# Mutations in a minibinder designed against a Parcubacteria TPR-repeat protein

The target was a TPR-repeat protein from the Parcubacteria group.

Target sequence: MEHESTKEAIALNDKGNALYQLGNYQEAIKAYNEALKIDPKSVIVLNNKGNALRRMCCYMEMLEVCVEVINIDENNETARRNMAIAMPHLT

Starting binder sequence: SEEEAKEVQEAFEEAEELLEAGEFKEAVEILKDLLDRVRTPEQKKEARRLAKLLLKVFKEQAAAEAAQ

A model of the two together, with the target as the first chain:
Amino acid sequence: MEHESTKEAIALNDKGNALYQLGNYQEAIKAYNEALKIDPKSVIVLNNKGNALRRMCCYMEMLEVCVEVINIDENNETARRNMAIAMPHLT
Amino acid sequence: SEEEAKEVQEAFEEAEELLEAGEFKEAVEILKDLLDRVRTPEQKKEARRLAKLLLKVFKEQAAAEAAQ
């Protein structure tokens, strides 16, 4: 049961990554959101979503994702770097 | 070092005061510098707390503007 849900979350994340590589950032975010419905605390998927939000200049949402990541993994360097990128755009 | 830890703590306090005063650009610049300098679990916890406060302030500002 959970093993099958884990495979589904991975497949949705892989779909998001493929869309991201094509430059389809909005569709990538949709796929990442589907993966997060299954695995809400996936640091990998959250960071991937944050990267797509950055490419779309969605800085408030990007910061929200980064804060969620550091709540899960306080040592996450990607989230810290992404916060530093997002914060100046919101002033 | 202990001097660096004191400087980091003072910078966190300054950033929080600036946020409370509505000086968001200045607070953000301090927090950006701090994110590269935090080392201890205590400093990382403080950085996380301040990032949450910043997010809350930005959301409140956006909500207030939408209500105008």
């Amino acid at each position: 049961m959970e093993h099958e849900s884990t495979k589904e979350a991975i497949a949705l994340n892989d779909k998001g990554n493929a869309l991201y590589q094509l430059g389809n950032y909005q569709e990538a975010i949709k796929a990442y959101n589907e993966a997060l419905k299954i695995d809400p605390k996936s640091v990998i998927v959250l960071n991937n979503k944050g990267n797509a939000l950055r490419r779309m200049c969605c800085y408030m949402e990007m910061l929200e994702v980064c804060v969620e990541v550091i709540n899960i993994d306080e040592n996450n360097e990607t989230a810290r770097r992404n916060m530093a990128i997002a914060m100046p755009h919101l002033t | 070092s202990e001097e660096e830890a004191k400087e980091v703590q003072e910078a966190f306090e300054e950033a929080e005061e600036l946020l409370e005063a509505g000086e968001f650009k200045e607070a953000v610049e301090i927090l950006k510098d701090l994110l590269d300098r935090v080392r201890t679990p205590e400093q990382k916890k403080e950085a996380r707390r301040l990032a949450k406060l910043l997010l809350k302030v930005f959301k409140e500002q956006a909500a207030a503007e939408a209500a105008q």

All structures and binding effects reported here, however plausible, were computed rather than measured.

## 1. Val38 to Leu and Ala51 to Trp

In the starting binder, loop residue Val38 had no stable target contact, while Ala51 in helix 3 lay against target Met83. Predicted target engagement was reduced by the two mutations. No reliable binding pose emerged; tryptophan may have been too large for the space around alanine, although its effect was not isolated.

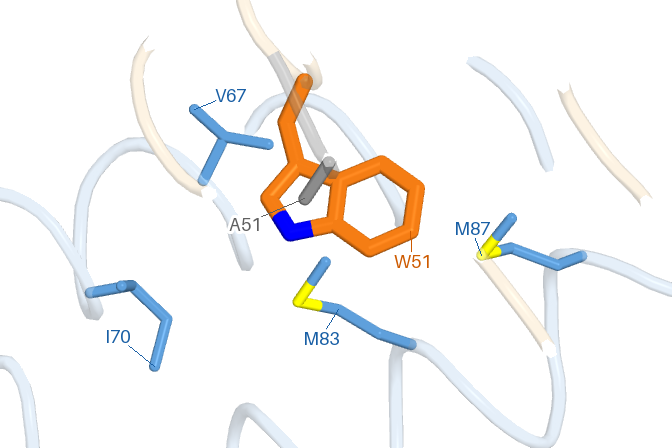
Ala51 to Trp near target Val67, Ile70, Met83 and Met87, with the old side chain gray, the new one orange and target residues blue. Only one of the repeated predictions is pictured each time, with dashes for its possible hydrogen bonds; some don't hold up in repeat predictions, and the text doesn't count them.

## 2. Leu31 to Ala and Lys32 to Val

In binder helix 2, Leu31 touched target Met87, and Lys32 touched target Ala84 and Pro88. It would seem that these mutations left predicted affinity far higher, and both were carried forward. Val32 kept the lysine's partners. Ala31 only grazed target Met87, which binder Leu35 now reached, while binder Phe24 loosened from target Thr91. Smaller side chains may have let the helix settle better onto this nonpolar patch.

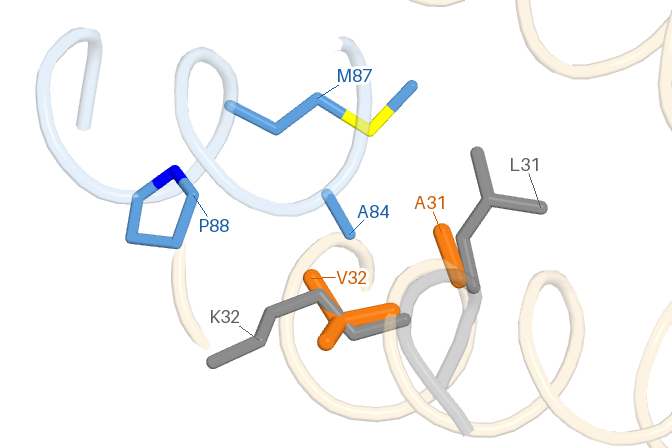
Leu31 to Ala and Lys32 to Val beside target Ala84, Met87 and Pro88.

## 3. Phe24 to Tyr and Ala62 to Val

Binder Phe24 (helix 2) and Ala62 (helix 3) only brushed target Thr91 and Met60, respectively. The candidate was predicted to bind less avidly than the best design so far. Both new residues stayed peripheral, and binder Arg48 lost contact with target Asn71, changes that did not clearly explain the decline.

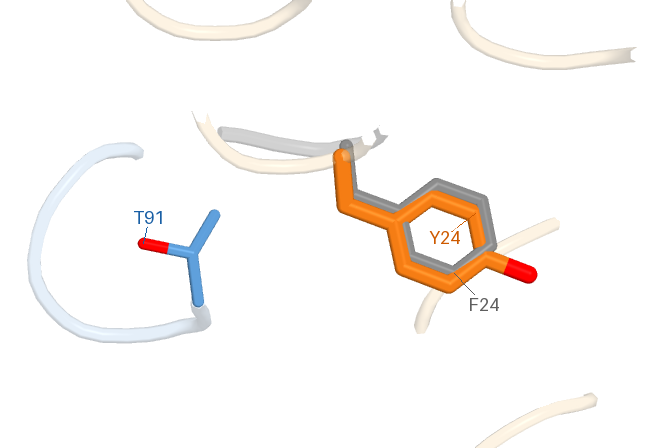
Phe24 to Tyr beside target Thr91.

## 4. Phe24 to Gln and Lys44 to Glu

Binder Phe24 grazed target Thr91, while Lys44 in helix 3 hydrogen-bonded to target Asn75 near the similarly charged target Arg80. Computed affinity decreased sharply. Glu44 formed a salt bridge with that arginine, but binder Leu35, Arg48 and Lys59 lost packing against target Met87, Asn71 and Glu64, respectively. The new charge pair apparently could not offset the losses.

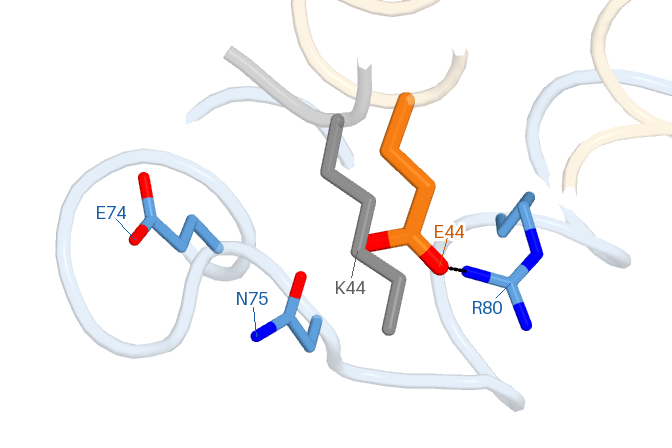
Lys44 to Glu with target Glu74, Asn75 and Arg80.

## 5. Val28 to Ser and Val38 to Gln

Val28 in binder helix 2 rested on target Met87, Pro88 and Thr91; binder Val38 skimmed target Arg80. In silico, affinity declined steeply. The binder could not be placed with confidence. Serine would plausibly cover the methionine and proline poorly, though the loop mutation may also have contributed.

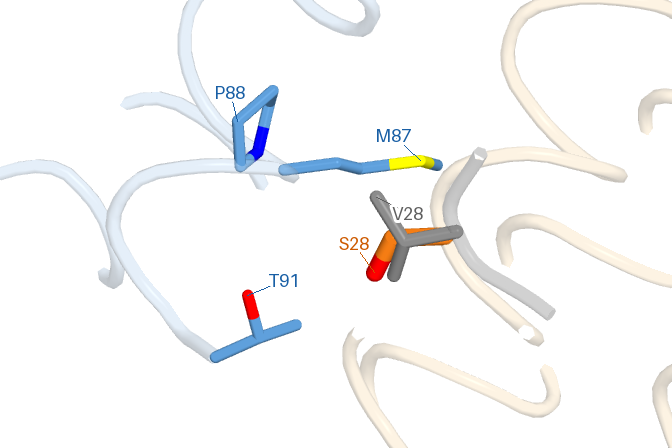
Val28 to Ser with target Met87, Pro88 and Thr91.

## 6. Val32 to Lys and Arg48 to Lys

Binder Val32 contacted target Ala84 and Pro88. Arg48 in helix 3 lay along target Ile70 and Asn71 and formed a salt bridge with target Glu74. Modelled engagement was comparable to the best design so far, and neither mutation was kept. Both lysines preserved the packing, and Lys48 traded the salt bridge for a hydrogen bond to the backbone of target Asn71, perhaps an even exchange.

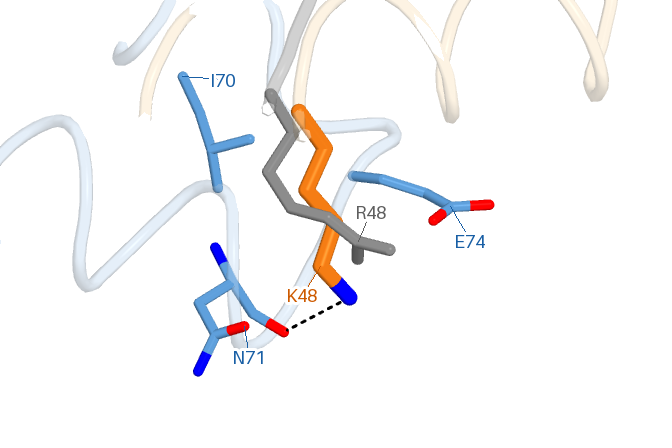
Arg48 to Lys with target Ile70, Asn71 and Glu74.

## 7. Lys45 to Ile and Arg48 to Ala

In binder helix 3, Lys45 scarcely reached target Glu74, whereas Arg48 engaged target Ile70, Asn71 and Glu74. The mutations appeared to leave predicted affinity lower. Ile45 packed against the glutamate, but Ala48 retained only a faint contact with target Ile70. Removing two positive charges beside an acidic residue, along with arginine's reach, was a likely cause.

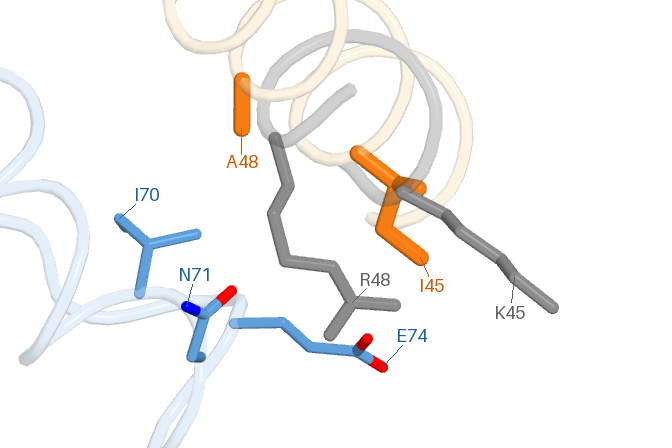
Lys45 to Ile and Arg48 to Ala near target Ile70, Asn71 and Glu74.

## 8. Arg48 to Leu and Phe58 to Gln

Binder Arg48 paired with target Glu74, and Phe58 in helix 3 covered target Met60, Leu63, Leu90 and Thr91. This candidate was expected to bind far less avidly. Leu48 touched target Val67, Ile70 and Asn71 without a salt bridge, while Gln58 hydrogen-bonded to the backbone of target Leu90. That bond was probably a poor substitute for nonpolar packing.

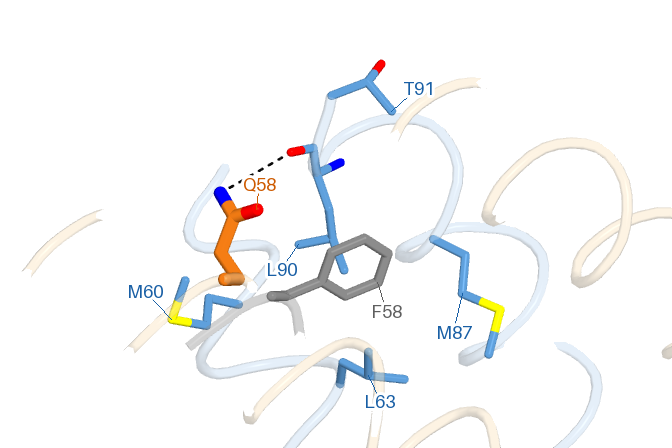
Phe58 to Gln among target Met60, Leu63, Met87, Leu90 and Thr91.

## 9. Val38 to Asp and Lys44 to Glu

Both original binder residues lay near target Arg80, with Lys44 hydrogen-bonded to target Asn75. Predicted affinity decreased greatly. Asp38 made no lasting contact, and Glu44 merely brushed the asparagine. Neither acid paired with the arginine, so the hydrogen bond was seemingly surrendered for little return.

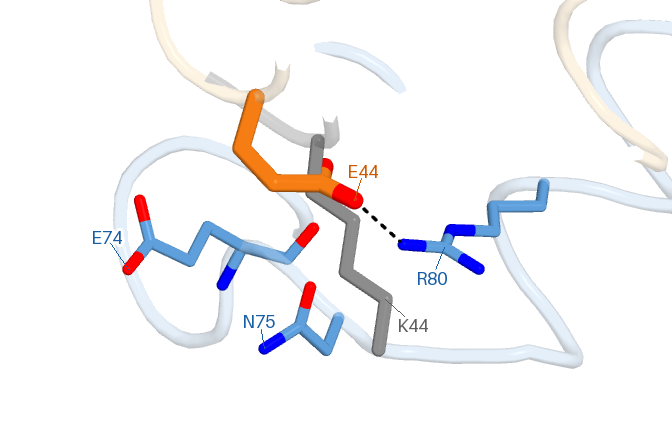
Lys44 to Glu near target Glu74, Asn75 and Arg80.

## 10. Leu55 to Gln and Phe58 to Arg

Leu55 in binder helix 3 sat against target Leu63, Glu64 and Val67, next to binder Phe58 on the patch around target Leu90. In silico, affinity fell far below the best design so far. No dependable pose was found, consistent with polar side chains being ill suited to this largely hydrophobic surface.

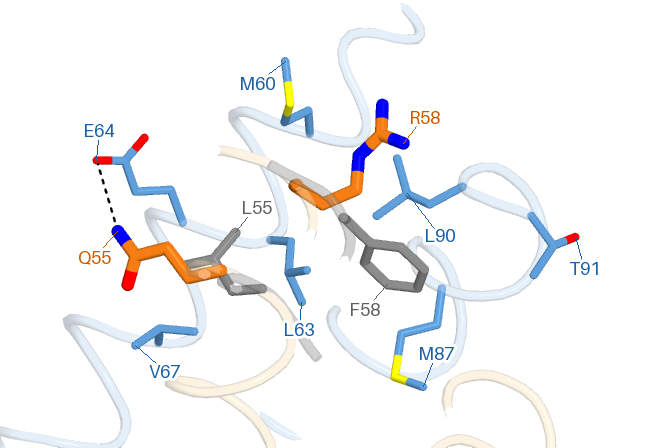
Leu55 to Gln and Phe58 to Arg with target Met60, Leu63, Glu64, Val67 and Leu90.

## 11. Leu35 to Gln and Lys44 to Glu

Leu35 in binder helix 2 spanned target Arg80, Met83, Ala84 and Met87; binder Lys44 bonded to target Asn75. Predicted engagement was greatly reduced, and the pose was uncertain. Glutamine may have suited the methionines poorly, but Glu44 had already appeared in other large declines, so the cause remained ambiguous.

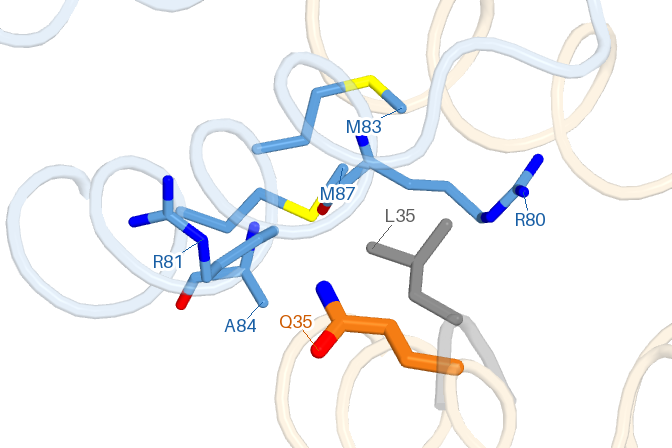
Leu35 to Gln, superimposed on the earlier design's pose, with target Arg80, Arg81, Met83, Ala84 and Met87.

## 12. Val38 to Leu and Phe58 to Leu

Binder Val38 lightly touched target Arg80, and binder Phe58 contacted target Met60, Leu63, Leu90 and Thr91. It would seem that the pair left computed affinity far lower. Both mutations preserved nonpolar character, and without a trustworthy pose, contacts offered no explanation.

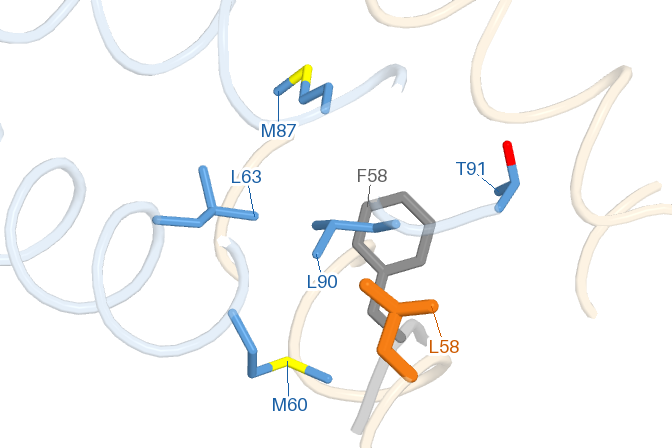
Phe58 to Leu with target Met60, Leu63, Met87, Leu90 and Thr91.

## 13. Arg48 to Lys and Phe58 to Leu

Binder Arg48 engaged target Ile70, Asn71 and Glu74, while binder Phe58 covered the patch around target Leu90. The candidate was predicted to bind more avidly, and both mutations were retained. Lys48 kept the packing and salt bridge, whereas Leu58 touched only target Leu90. Binder Val38, Lys45 and Lys52 gained packing against target Arg80, Glu74 and Asn71, respectively, suggesting a closer fit there. The contrast with candidate 12 cast suspicion on Leu38.

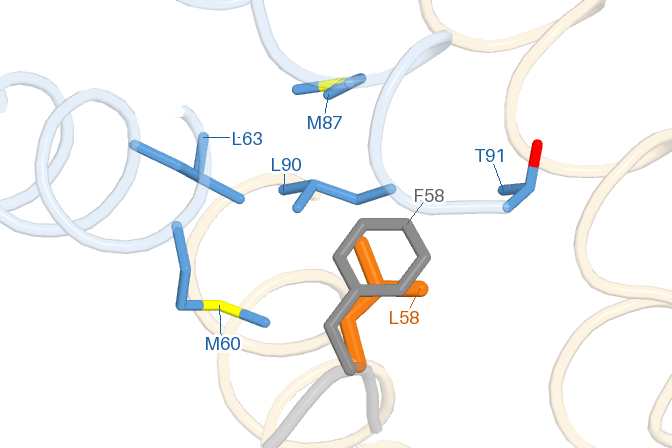
Phe58 to Leu beside target Met60, Leu63, Met87, Leu90 and Thr91.

## 14. Val38 to Leu and Leu55 to Phe

Binder Val38 now rested on target Arg80, and binder Leu55 on target Leu63, Glu64 and Val67. Modelled affinity decreased markedly. As with the earlier candidates carrying Leu38, no reliable pose resulted. The loop may not have tolerated leucine, so the effect of Phe55 could not be judged separately.

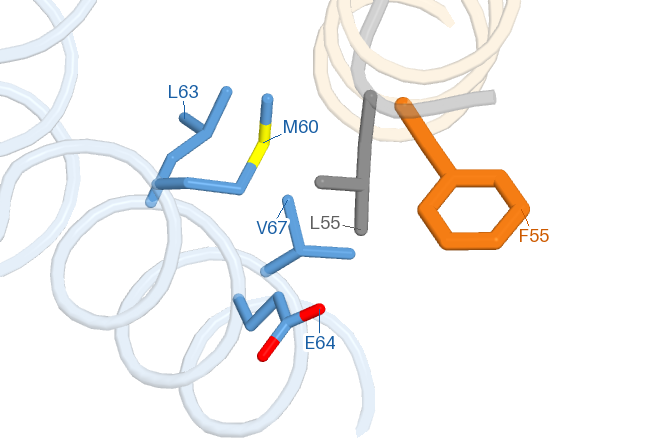
Leu55 to Phe, superimposed on the earlier design's pose, with target Met60, Leu63, Glu64 and Val67.

## 15. Ala51 to Val and Leu58 to Gln

Binder Ala51 and Leu58 contacted target Met83 and Leu90, respectively. In silico, affinity dropped steeply. Val51 reached target Leu63, Met83 and Met87, and Gln58 touched target Met60, but binder Val28, Val32 and Val38 lost contacts. Added bulk at position 51 may have displaced helix 2, or polarity at 58 may have been costly.

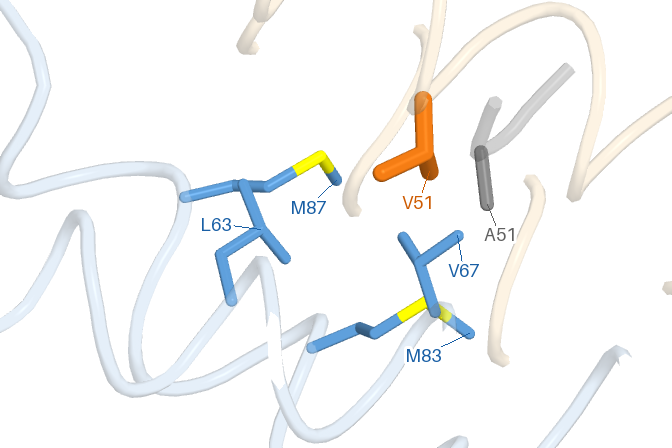
Ala51 to Val among target Leu63, Val67, Met83 and Met87.

## 16. Glu16 to Asp and Phe24 to Leu

Glu16 in binder helix 1 had no persistent target contact, and binder Phe24 grazed target Thr91. Predicted engagement improved, and both mutations were carried forward. The new residues remained equally peripheral. Binder Lys25 gained packing against target Thr91, while binder Val28 and Lys45 lost it against target Pro88 and Glu74, respectively. These shifts did not readily explain the gain.

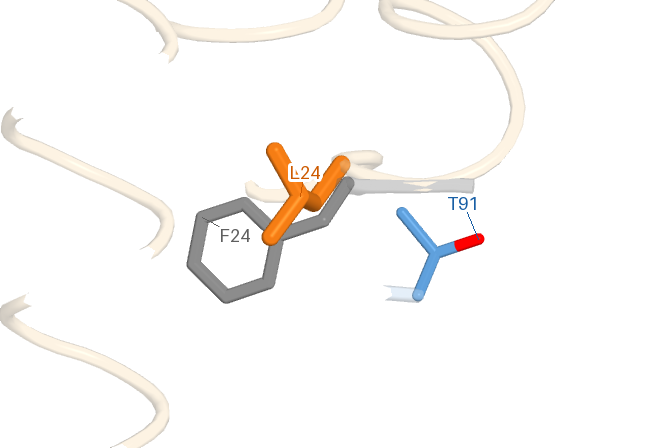
Phe24 to Leu beside target Thr91.

## 17. Leu35 to Met and Val38 to Tyr

Binder Leu35 lay across target Arg80, Met83, Ala84 and Met87, with binder Val38 also touching the arginine. The mutations appeared to leave predicted affinity much lower. Met35 added a backbone hydrogen bond to target Arg80, but both it and binder Leu54 lost target Met87, and Tyr38 found no stable partner. These losses probably mattered, even though binder Ala31 gained contact with that methionine.

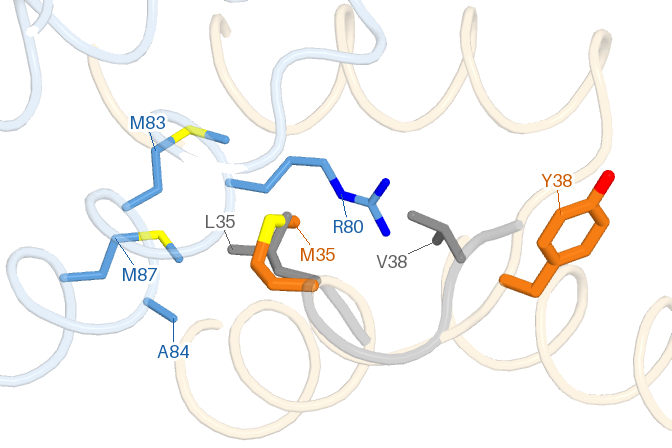
Leu35 to Met and Val38 to Tyr with target Arg80, Met83, Ala84 and Met87.

## 18. Lys25 to Val and Leu58 to Ile

Lys25 in binder helix 2 touched target Thr91, and binder Leu58 touched target Leu90. The candidate was expected to bind about as well as the best design so far and was not adopted. Ile58 spread across target Met60, Leu63, Met87 and Leu90, while Val25 hardly reached the threonine. Packing lost by binder Leu35 and Lys52 may have cancelled the gains.

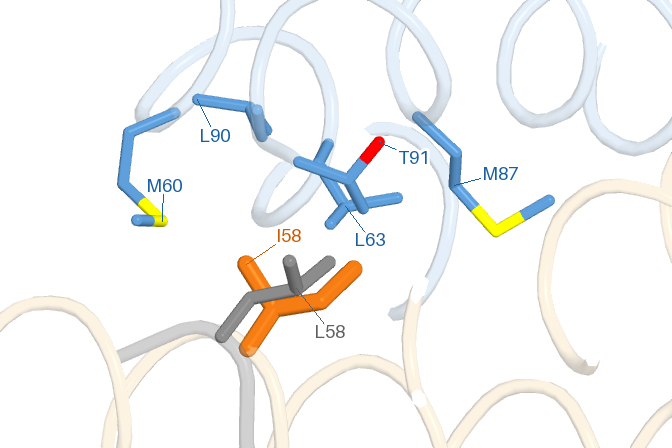
Leu58 to Ile among target Met60, Leu63, Met87, Leu90 and Thr91.

## Final design and target preferences

Candidate 16 was the best overall, with predicted binding far better than at the start. It carried Glu16 to Asp, Phe24 to Leu, Leu31 to Ala, Lys32 to Val, Arg48 to Lys and Phe58 to Leu.

Final binder sequence: SEEEAKEVQEAFEEADELLEAGELKEAVEIAVDLLDRVRTPEQKKEAKRLAKLLLKVLKEQAAAEAAQ

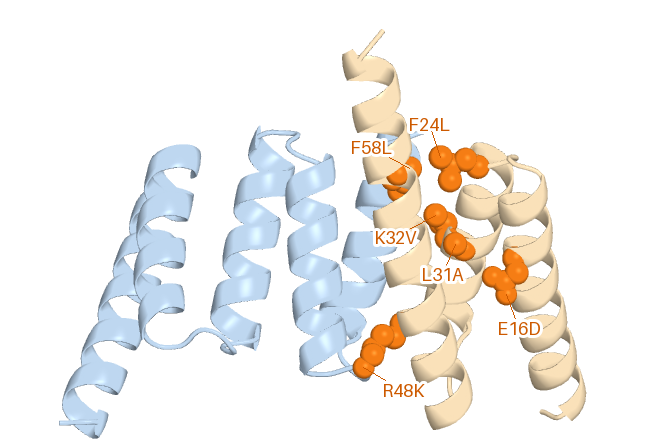
The final complex, with the target pale blue, the binder pale orange and side chains differing from the start as orange spheres.

The predictions favored compact nonpolar side chains over the target's hydrophobic helices. Binder Val28, Val32, Leu35, Ala51 and Leu54 covered the surface around target Met83 and Met87, with a small residue at 31 alongside. Binder Leu55 covered target Leu63 and Val67, and leucine or isoleucine suited position 58, by target Leu90. At the polar edge, long positive side chains were favored: binder Lys44, Lys48, Lys52 and Lys59 met target Asn75, Glu74, Asn71 and Glu64, respectively.

Because mutations came in pairs, individual preferences remained inferences. The predictions disfavored binders with polar residues at 28, 35, 55 or 58, added bulk at 51, glutamate at 44, an uncharged residue at 48, or any tested replacement of Val38.